# Side-chain replacements in a minibinder directed at a DUF6881 domain

A tryptophan on one of the target's strands marked a site that also took in a short helical stretch and several loops. The target was a DUF6881 domain-containing protein from Bacillota, and the binder was a three-helix design of 73 residues.

Target sequence: MKEYIKLFWNHKLDKEPKVILYEVDVDNERLVSRAIDVYFDRSTNNVENFYAEVLEIAPIPKVEELNKGIWGTEIRACLIDKEEFDKTWINLIYDGTMM

Starting binder sequence: GPTDEELAAEVRALKAEIKEYLRENPDKRREIREQARRIQEEVAANSEGKSFLQNRVAFLRSTLAAIKRIVAQ

Backbone model:
Amino acid sequence: MKEYIKLFWNHKLDKEPKVILYEVDVDNERLVSRAIDVYFDRSTNNVENFYAEVLEIAPIPKVEELNKGIWGTEIRACLIDKEEFDKTWINLIYDGTMM
Amino acid sequence: GPTDEELAAEVRALKAEIKEYLRENPDKRREIREQARRIQEEVAANSEGKSFLQNRVAFLRSTLAAIKRIVAQ
Repeated sequence: MKEYIKLFWNHKLDKEPKVILYEVDVDNERLVSRAIDVYFDRSTNNVENFYAEVLEIAPIPKVEELNKGIWGTEIRACLIDKEEFDKTWINLIYDGTMM
Repeated sequence: GPTDEELAAEVRALKAEIKEYLRENPDKRREIREQARRIQEEVAANSEGKSFLQNRVAFLRSTLAAIKRIVAQ
């Protein structure tokens, strides 16, 4: 079973992602299988599970925990569906909310 | 203390180094993932008052140290 999380990161750094999309493998201890870094200009970087982001090799917290600030108060999150994740993965451009 | 830009640069450098260790040591990846999970729990338990970048640096530093020990065995 997969869960898709959109993470909004509030910061002022121009070289860091503003949004991160996670494909979470709930049946595999909530480890990330795919991730998409979304930058301020809406360009994306697709990230594969093993070489992608070391933070993502540990379990991703549930959206409820993320919104309580377990990763910091500059983080907000929501669930998205597979279609939104796959569209962004294929198109290499993000057309959703930036916060 | 370090600026957010310095922390972000350190995150990128740590990720790059960890990525190389994972690429070079595929037989250790499961053990590394097990340790990363424990380290994330420890970092989360000490996360109050820390920014996202501060928590990521703490996690990555500890994970890299653990990787070096695992690979040196």

All structures, and all effects on binding, were computational predictions and were not measured. Each variant was built from and compared with the working design, initially the starting binder, and its replacements were kept only where stated.

## p.Gln40Ala and p.Phe52Trp

Binder Gln40, in helix 2, lay against target Ala58 and hydrogen-bonded to the Pro59 backbone. Binder Phe52, in helix 3, contacted target Trp9, Trp71, Glu74 and Ile75. Together, the replacements were predicted to leave binding about the same. Ala40 only grazed target Ala58, while Trp52 reached target Leu7 and Ile20 and kept a backbone hydrogen bond to Glu74. Either the effects offset each other or both were small.

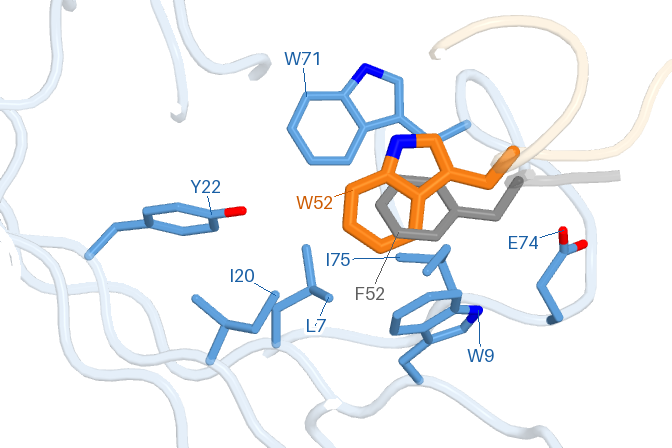
Close-up of p.Phe52Trp near target Leu7, Trp9, Ile20 and Trp71, with the old side chain gray, the new one orange and target residues blue. Each close-up shows one of several predicted models, with close polar atoms joined by dashes; the text goes by what most predictions agree on, which may be fewer bonds.

## p.Lys19Arg and p.Arg33Ala

Binder Lys19, in helix 1, rested on target Tyr51, and binder Arg33, in helix 2, on target Phe50. This variant's predicted binding was weaker than the working design's. Arg19 traded Tyr51 for a salt bridge with target Glu53 and a hydrogen bond to the Ala52 backbone, while Ala33 merely brushed target Ile57. Losing both aromatic contacts may have outweighed the polar gains.

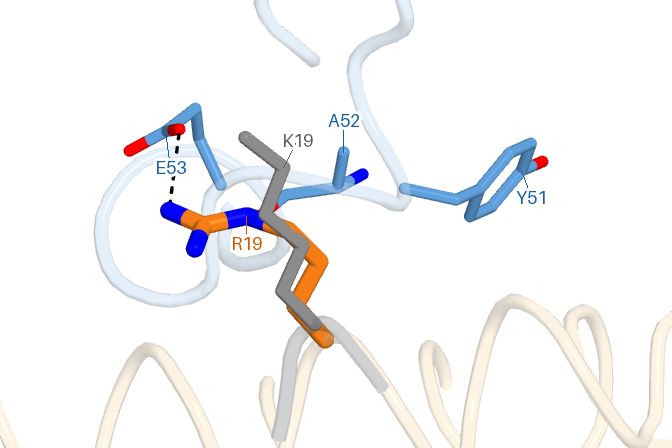
Close-up of p.Lys19Arg with target Tyr51, Ala52 and Glu53.

## p.Arg23Glu

Binder Arg23, in helix 1, leaned on target Tyr51. Set against the working design, the variant's computed affinity came out about even. Glu23 made no lasting contact with the target, suggesting that the original contact had contributed little.

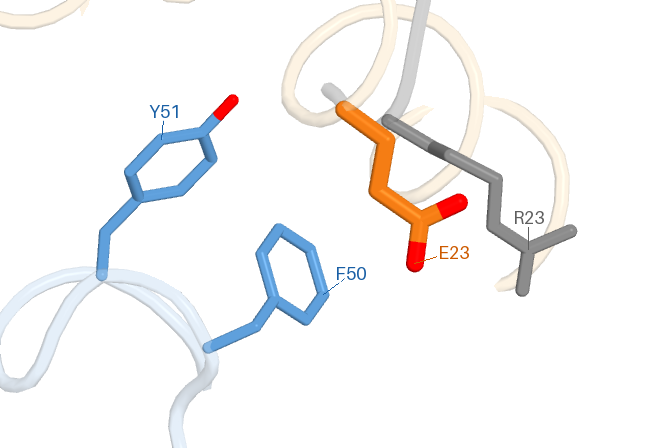
Close-up of p.Arg23Glu with target Phe50 and Tyr51.

## p.Ile18Met and p.Arg37Phe

Binder Ile18, in helix 1, touched target Val54. Binder Arg37, in helix 2, formed a salt bridge with target Glu29 and lay against Pro59. With both replacements, the modelled binder appeared to bind about as tightly. Met18 kept the Val54 contact, and Phe37 spread over target Glu29, Leu31, Ala58 and Pro59, where nonpolar packing may have compensated for the salt bridge.

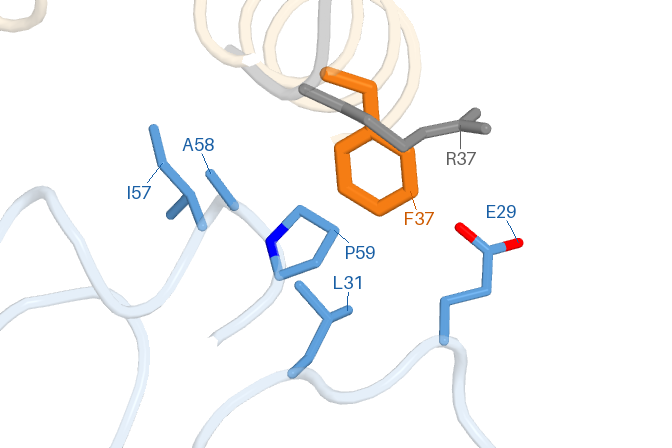
Close-up of p.Arg37Phe with target Glu29, Leu31, Ala58 and Pro59.

## p.Lys50His

Binder Lys50, in the loop before helix 3, only skimmed target Gly72. Calculations indicated that the replacement was roughly neutral toward complex formation. His50 was equally peripheral, and the hydrogen bond from binder Ser47 to the target Ile70 backbone disappeared without evident cost.

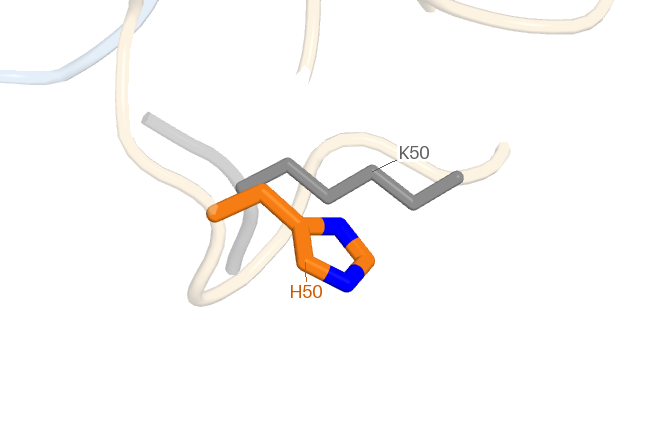
Close-up of p.Lys50His, with no target residue near enough to be drawn.

## p.Ala8Met and p.Arg37Phe

Binder Ala8, in helix 1, sat against target Glu16, while binder Arg37 contacted target Glu29 and Pro59. This pair was predicted to hurt binding greatly. Met8 pressed on target Leu13 and Glu16, and Phe37 reached only target Glu29 and Leu31. Because Phe37 had been tolerated alongside Met18, crowding by Met8 was a plausible cause, although it was not tested alone.

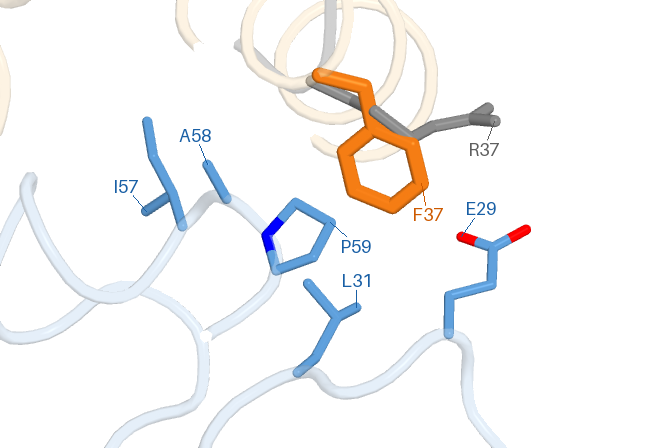
Close-up of p.Arg37Phe with target Glu29, Leu31 and neighboring residues.

## p.Phe52Trp

Binder Phe52, nestled among target Trp9, Trp71, Glu74 and Ile75, was replaced on its own. Predicted binding was on par with the working design. Trp52 kept those neighbors and added target Leu7 and Ile20, so the pocket apparently accepted a larger ring without rewarding it. By comparison, removing binder Gln40 in the earlier pair had probably cost little.

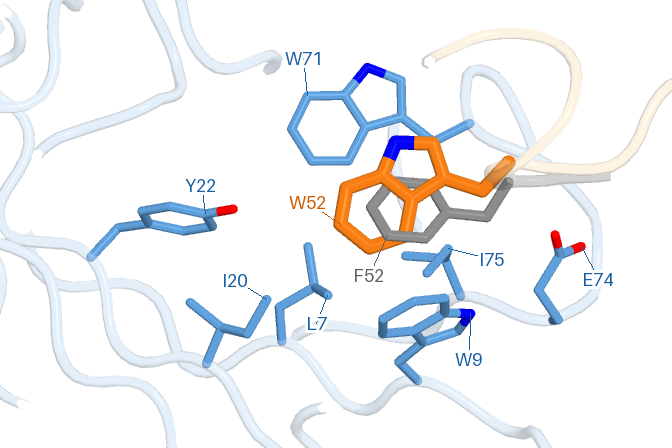
Close-up of p.Phe52Trp with target Leu7, Trp9, Ile20, Trp71 and Ile75.

## p.Ala44Lys

Binder Ala44, in helix 2, met target Ile70. The variant's computed affinity came out level with the working design's. Lys44 exchanged that contact for a salt bridge with target Glu65. Such pairs often yield little when exposed to water, which may have applied here.

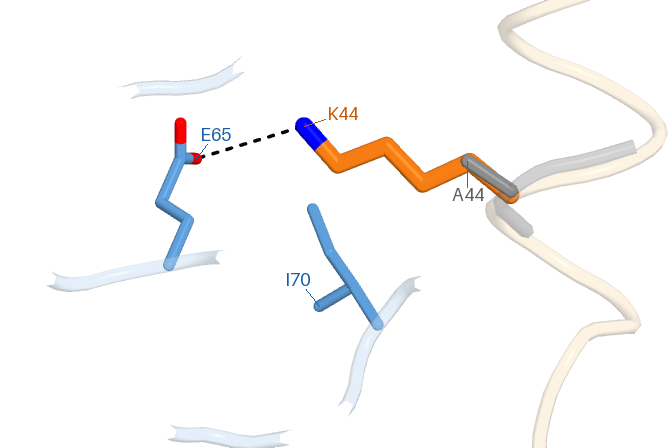
Close-up of p.Ala44Lys with target Glu65 and Ile70.

## p.Asn55Gln

Binder Asn55, in helix 3, fell just short of firm contact with target Ile70 and Trp71. With glutamine, the modelled binder appeared to bind more tightly, and this variant became the working design. Gln55 lay against Trp71 and hydrogen-bonded to the Ile70 backbone, which binder Ser47 released. The extra methylene probably gave the amide the reach it needed.

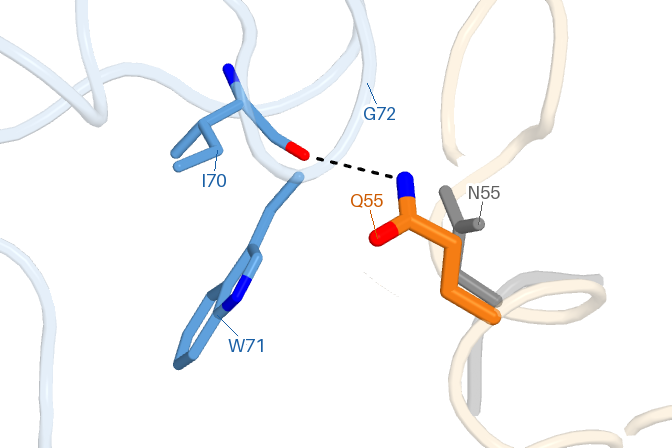
Close-up of p.Asn55Gln with target Ile70, Trp71 and Gly72.

## p.Leu22Ala and p.Leu53Phe

Binder Leu22, in helix 1, contacted target Tyr51, and binder Leu53, in helix 3, contacted target Trp9. Calculations indicated that the pair disfavored complex formation. Ala22 still touched Tyr51, and Phe53 extended to target His11, Leu13 and Glu16, but binder Asp4, Ala36 and Phe52 lost contacts. Either reduced nonpolar bulk at binder position 22 or crowding at 53 could have been responsible.

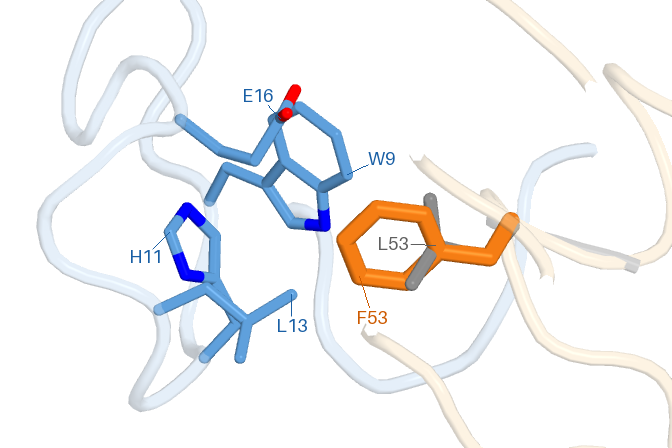
Close-up of p.Leu53Phe with target Trp9, His11, Leu13 and Glu16.

## p.Glu41Ser and p.Arg56Lys

Binder Glu41, in helix 2, had no stable target contact, while binder Arg56, in helix 3, rested on target Leu55. These replacements were predicted to help binding, and both entered the working design. Ser41 remained free of the target, and Lys56 lay against target Trp9 and Ile57. The binder shifted, bringing its Ile18 onto target Leu55 and its Arg12 near the like-charged target Lys15, while its Gln55 lost the hydrogen bond. The slimmer lysine may have allowed better seating, but removing a negative charge near an acidic target could also have helped.

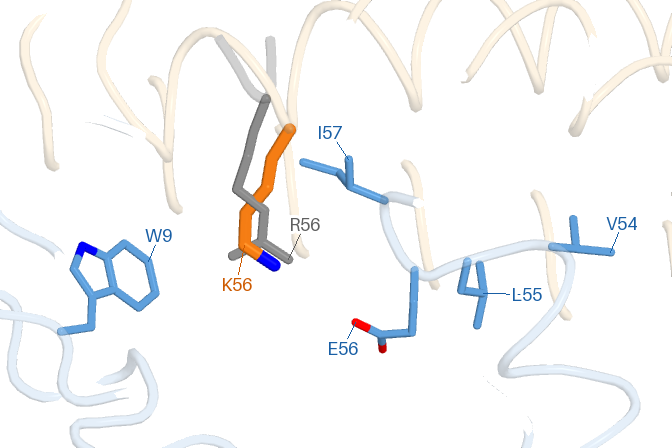
Close-up of p.Arg56Lys with target Trp9, Leu55 and Ile57.

## p.Leu22Arg

In the shifted pose, binder Leu22 fitted against target Phe50, Tyr51 and Val54. The variant's predicted binding was weaker than the working design's. Arg22 scarcely reached target Glu53 and Val54, and new salt bridges from binder Lys15 and Lys56 to target Glu56 did not compensate. As the alanine variant had hinted, this patch seemed to favor a substantial nonpolar side chain.

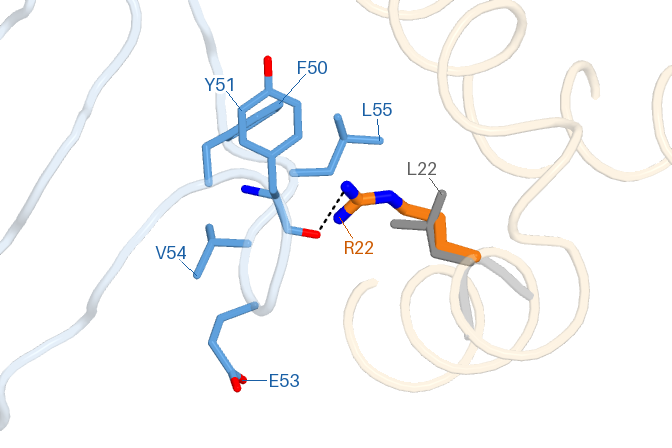
Close-up of p.Leu22Arg with target Phe50, Tyr51, Glu53 and Val54, the old binder being overlaid on the new pose.

## p.Phe52Tyr

Binder Phe52 now sat among target Leu7, Trp9, Ile20, Ile57, Trp71 and Ile75, its backbone hydrogen-bonded to Trp71 and Glu74. The variant's computed affinity came out behind. The pose moved, and Tyr52 lost target Leu7, Ile20 and Ile57 along with the backbone bond to Trp71. Since tryptophan had been tolerated in the earlier pose, the likelier problem was a hydroxyl directed into a nonpolar pocket, rather than size alone.

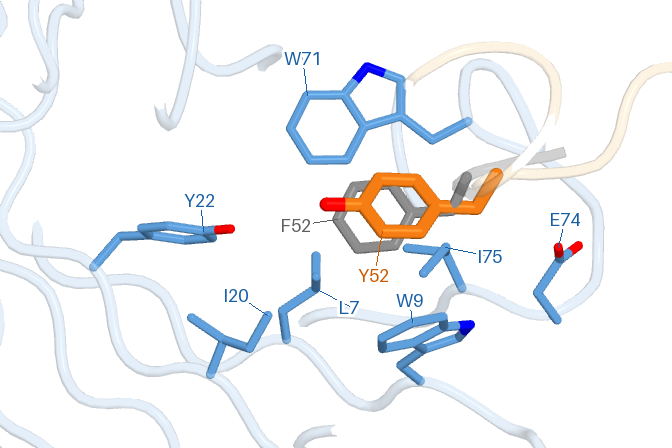
Close-up of p.Phe52Tyr with target Leu7, Trp9, Ile20 and Trp71.

## p.Ile32Ser and p.Thr63Val

Binder Ile32, in helix 2, packed against target Val54, which binder Thr63, in helix 3, only grazed. With these replacements, the modelled binder appeared to bind less tightly. Neither new residue held a target contact, and the pose shifted, moving binder Ile18 from target Leu55 to Val54. Loss of isoleucine's nonpolar surface was a plausible cause, though the two effects were not separated.

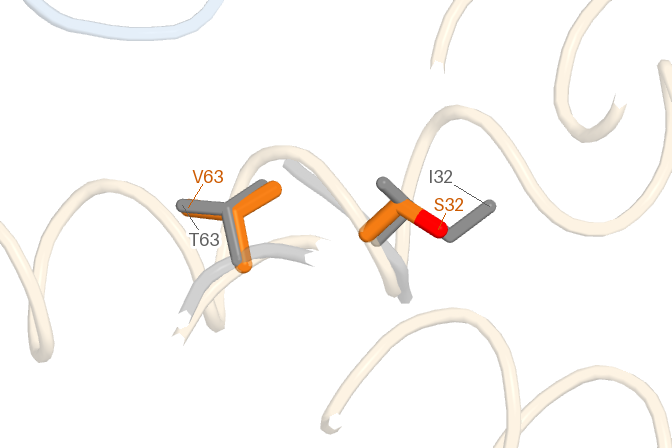
Close-up of p.Ile32Ser and p.Thr63Val, with the old binder overlaid on the new pose and no target residue near enough to be drawn.

## p.Arg29Tyr

Binder Arg29, in helix 2, lay along target Phe50. Calculations indicated that the replacement disfavored complex formation. Tyr29 found no consistent partner, and binder Ile32 came away from target Val54. A long, flexible, cationic side chain probably suited the target's aromatic ring better than a rigid ring did.

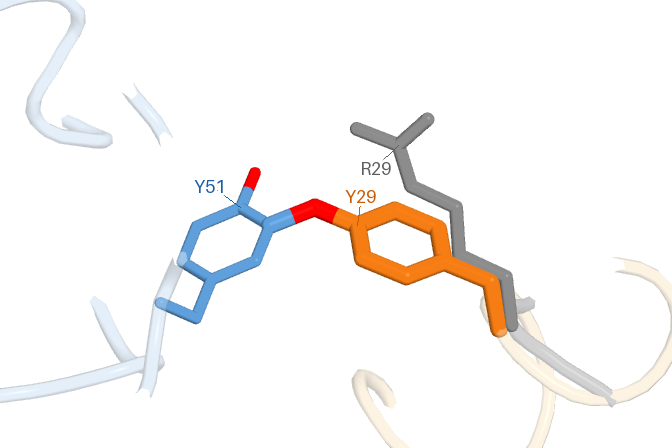
Close-up of p.Arg29Tyr with target Tyr51, the old binder being overlaid on the new pose.

## p.Arg29Trp and p.Ile32Val

Binder Arg29 and Ile32 contacted target Phe50 and Val54, respectively. Replacing both was predicted to hurt binding. Trp29 settled on Val54 instead of Phe50, and the shorter Val32 lost its hold on the target. This agreed with earlier variants at both positions, without showing which loss mattered more. The hydrogen bond from binder Gln55 to target Ile70 returned, as in several other weaker-predicted variants, so it was evidently insufficient by itself.

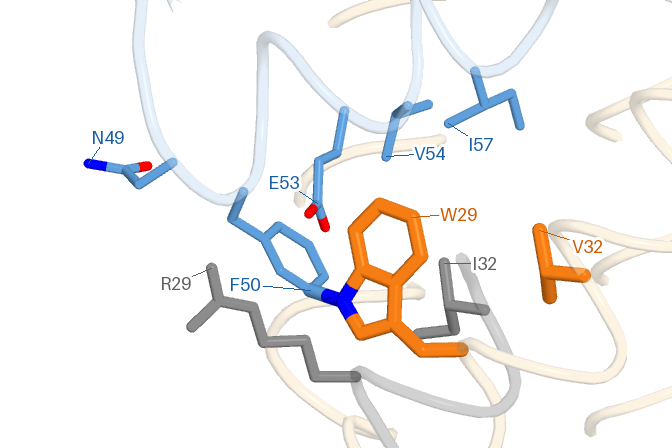
Close-up of p.Arg29Trp and p.Ile32Val with target Phe50, Glu53, Val54 and Ile57.

## p.Lys19Arg and p.Asp27Gly

Binder Lys19 now contacted target Tyr51 and Leu55, while binder Asp27, at the start of helix 2, had no lasting target contact. Predicted binding was stronger, and both replacements joined the working design. Arg19 kept the same partners and Gly27 made no contact, so the contacts did not explain the gain. Arg19 had earlier accompanied a predicted loss, but with a different pose and a different second replacement, and neither change here could be credited alone.

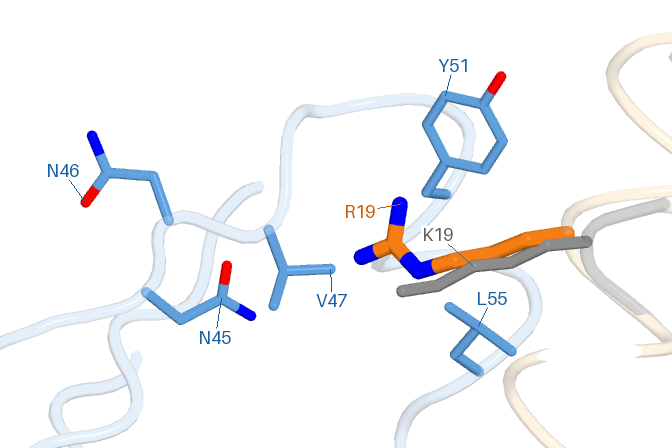
Close-up of p.Lys19Arg with target Val47, Tyr51 and Leu55.

## p.Ser41Tyr and p.Phe59Asn

Binder Ser41 lightly touched target Ala58, and binder Phe59, in helix 3, covered target Val54, Leu55, Glu56 and Ile57. The variant's computed affinity came out far behind. Tyr41 hydrogen-bonded to target Glu29 and met Pro59, but Asn59 barely reached target Leu55, and binder Arg19 lost both its partners. Removing a central aromatic ring was the likelier cause, although bulk at binder position 41 could have contributed.

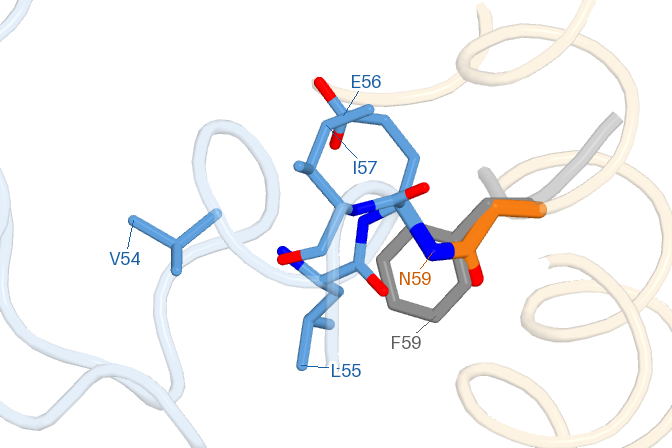
Close-up of p.Phe59Asn with target Val54, Leu55, Glu56 and Ile57.

## Final design and preferences of the target

The best design carried p.Lys19Arg, p.Asp27Gly, p.Glu41Ser, p.Asn55Gln and p.Arg56Lys. It was predicted to bind far better than the starting binder, through a confidently modelled interface.

Final binder sequence: GPTDEELAAEVRALKAEIREYLRENPGKRREIREQARRIQSEVAANSEGKSFLQQKVAFLRSTLAAIKRIVAQ

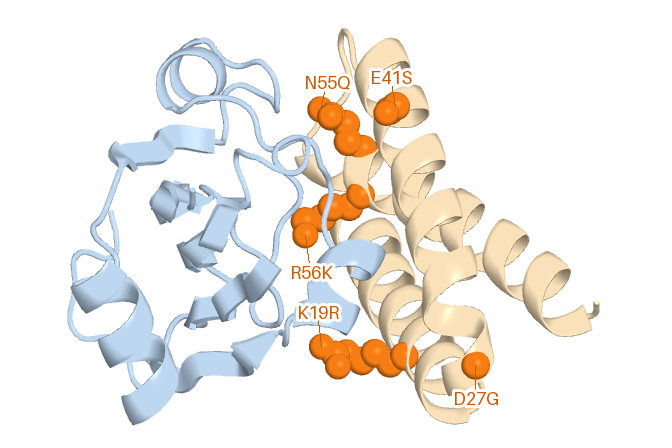
The whole final complex, with the target pale blue, the binder pale orange and side chains that differ from the start shown as orange spheres.

The predictions favored two nonpolar anchors. One was binder Phe52, in the pocket lined by target Leu7, Trp9, Ile20, Ile57, Trp71 and Ile75, with tryptophan tolerated in the starting pose. The other was the target surface from Phe50 to Ile57, covered by binder Phe59 and the aliphatic Ile18, Leu22, Ile32 and Leu60.

Around these, the predictions favored long, flexible side chains: binder Arg29 on target Phe50, and, as parts of successful pairs, binder Arg19 on target Tyr51 and Leu55 and binder Lys56 on target Ile57. Glutamine was preferred to asparagine at binder position 55, although its hydrogen bond did not persist. Binder Arg12, Arg33 and Arg37 formed salt bridges with target Glu16, Glu53 and Glu29, respectively, but adding salt bridges brought no reliable predicted gain.

The predictions argued against tyrosine at binder position 52, arginine at 22 and aromatic rings at 29. On the less certain evidence of paired replacements, they also discouraged smaller side chains at binder positions 22, 32, 33 and 59, and added bulk at 8 and 53.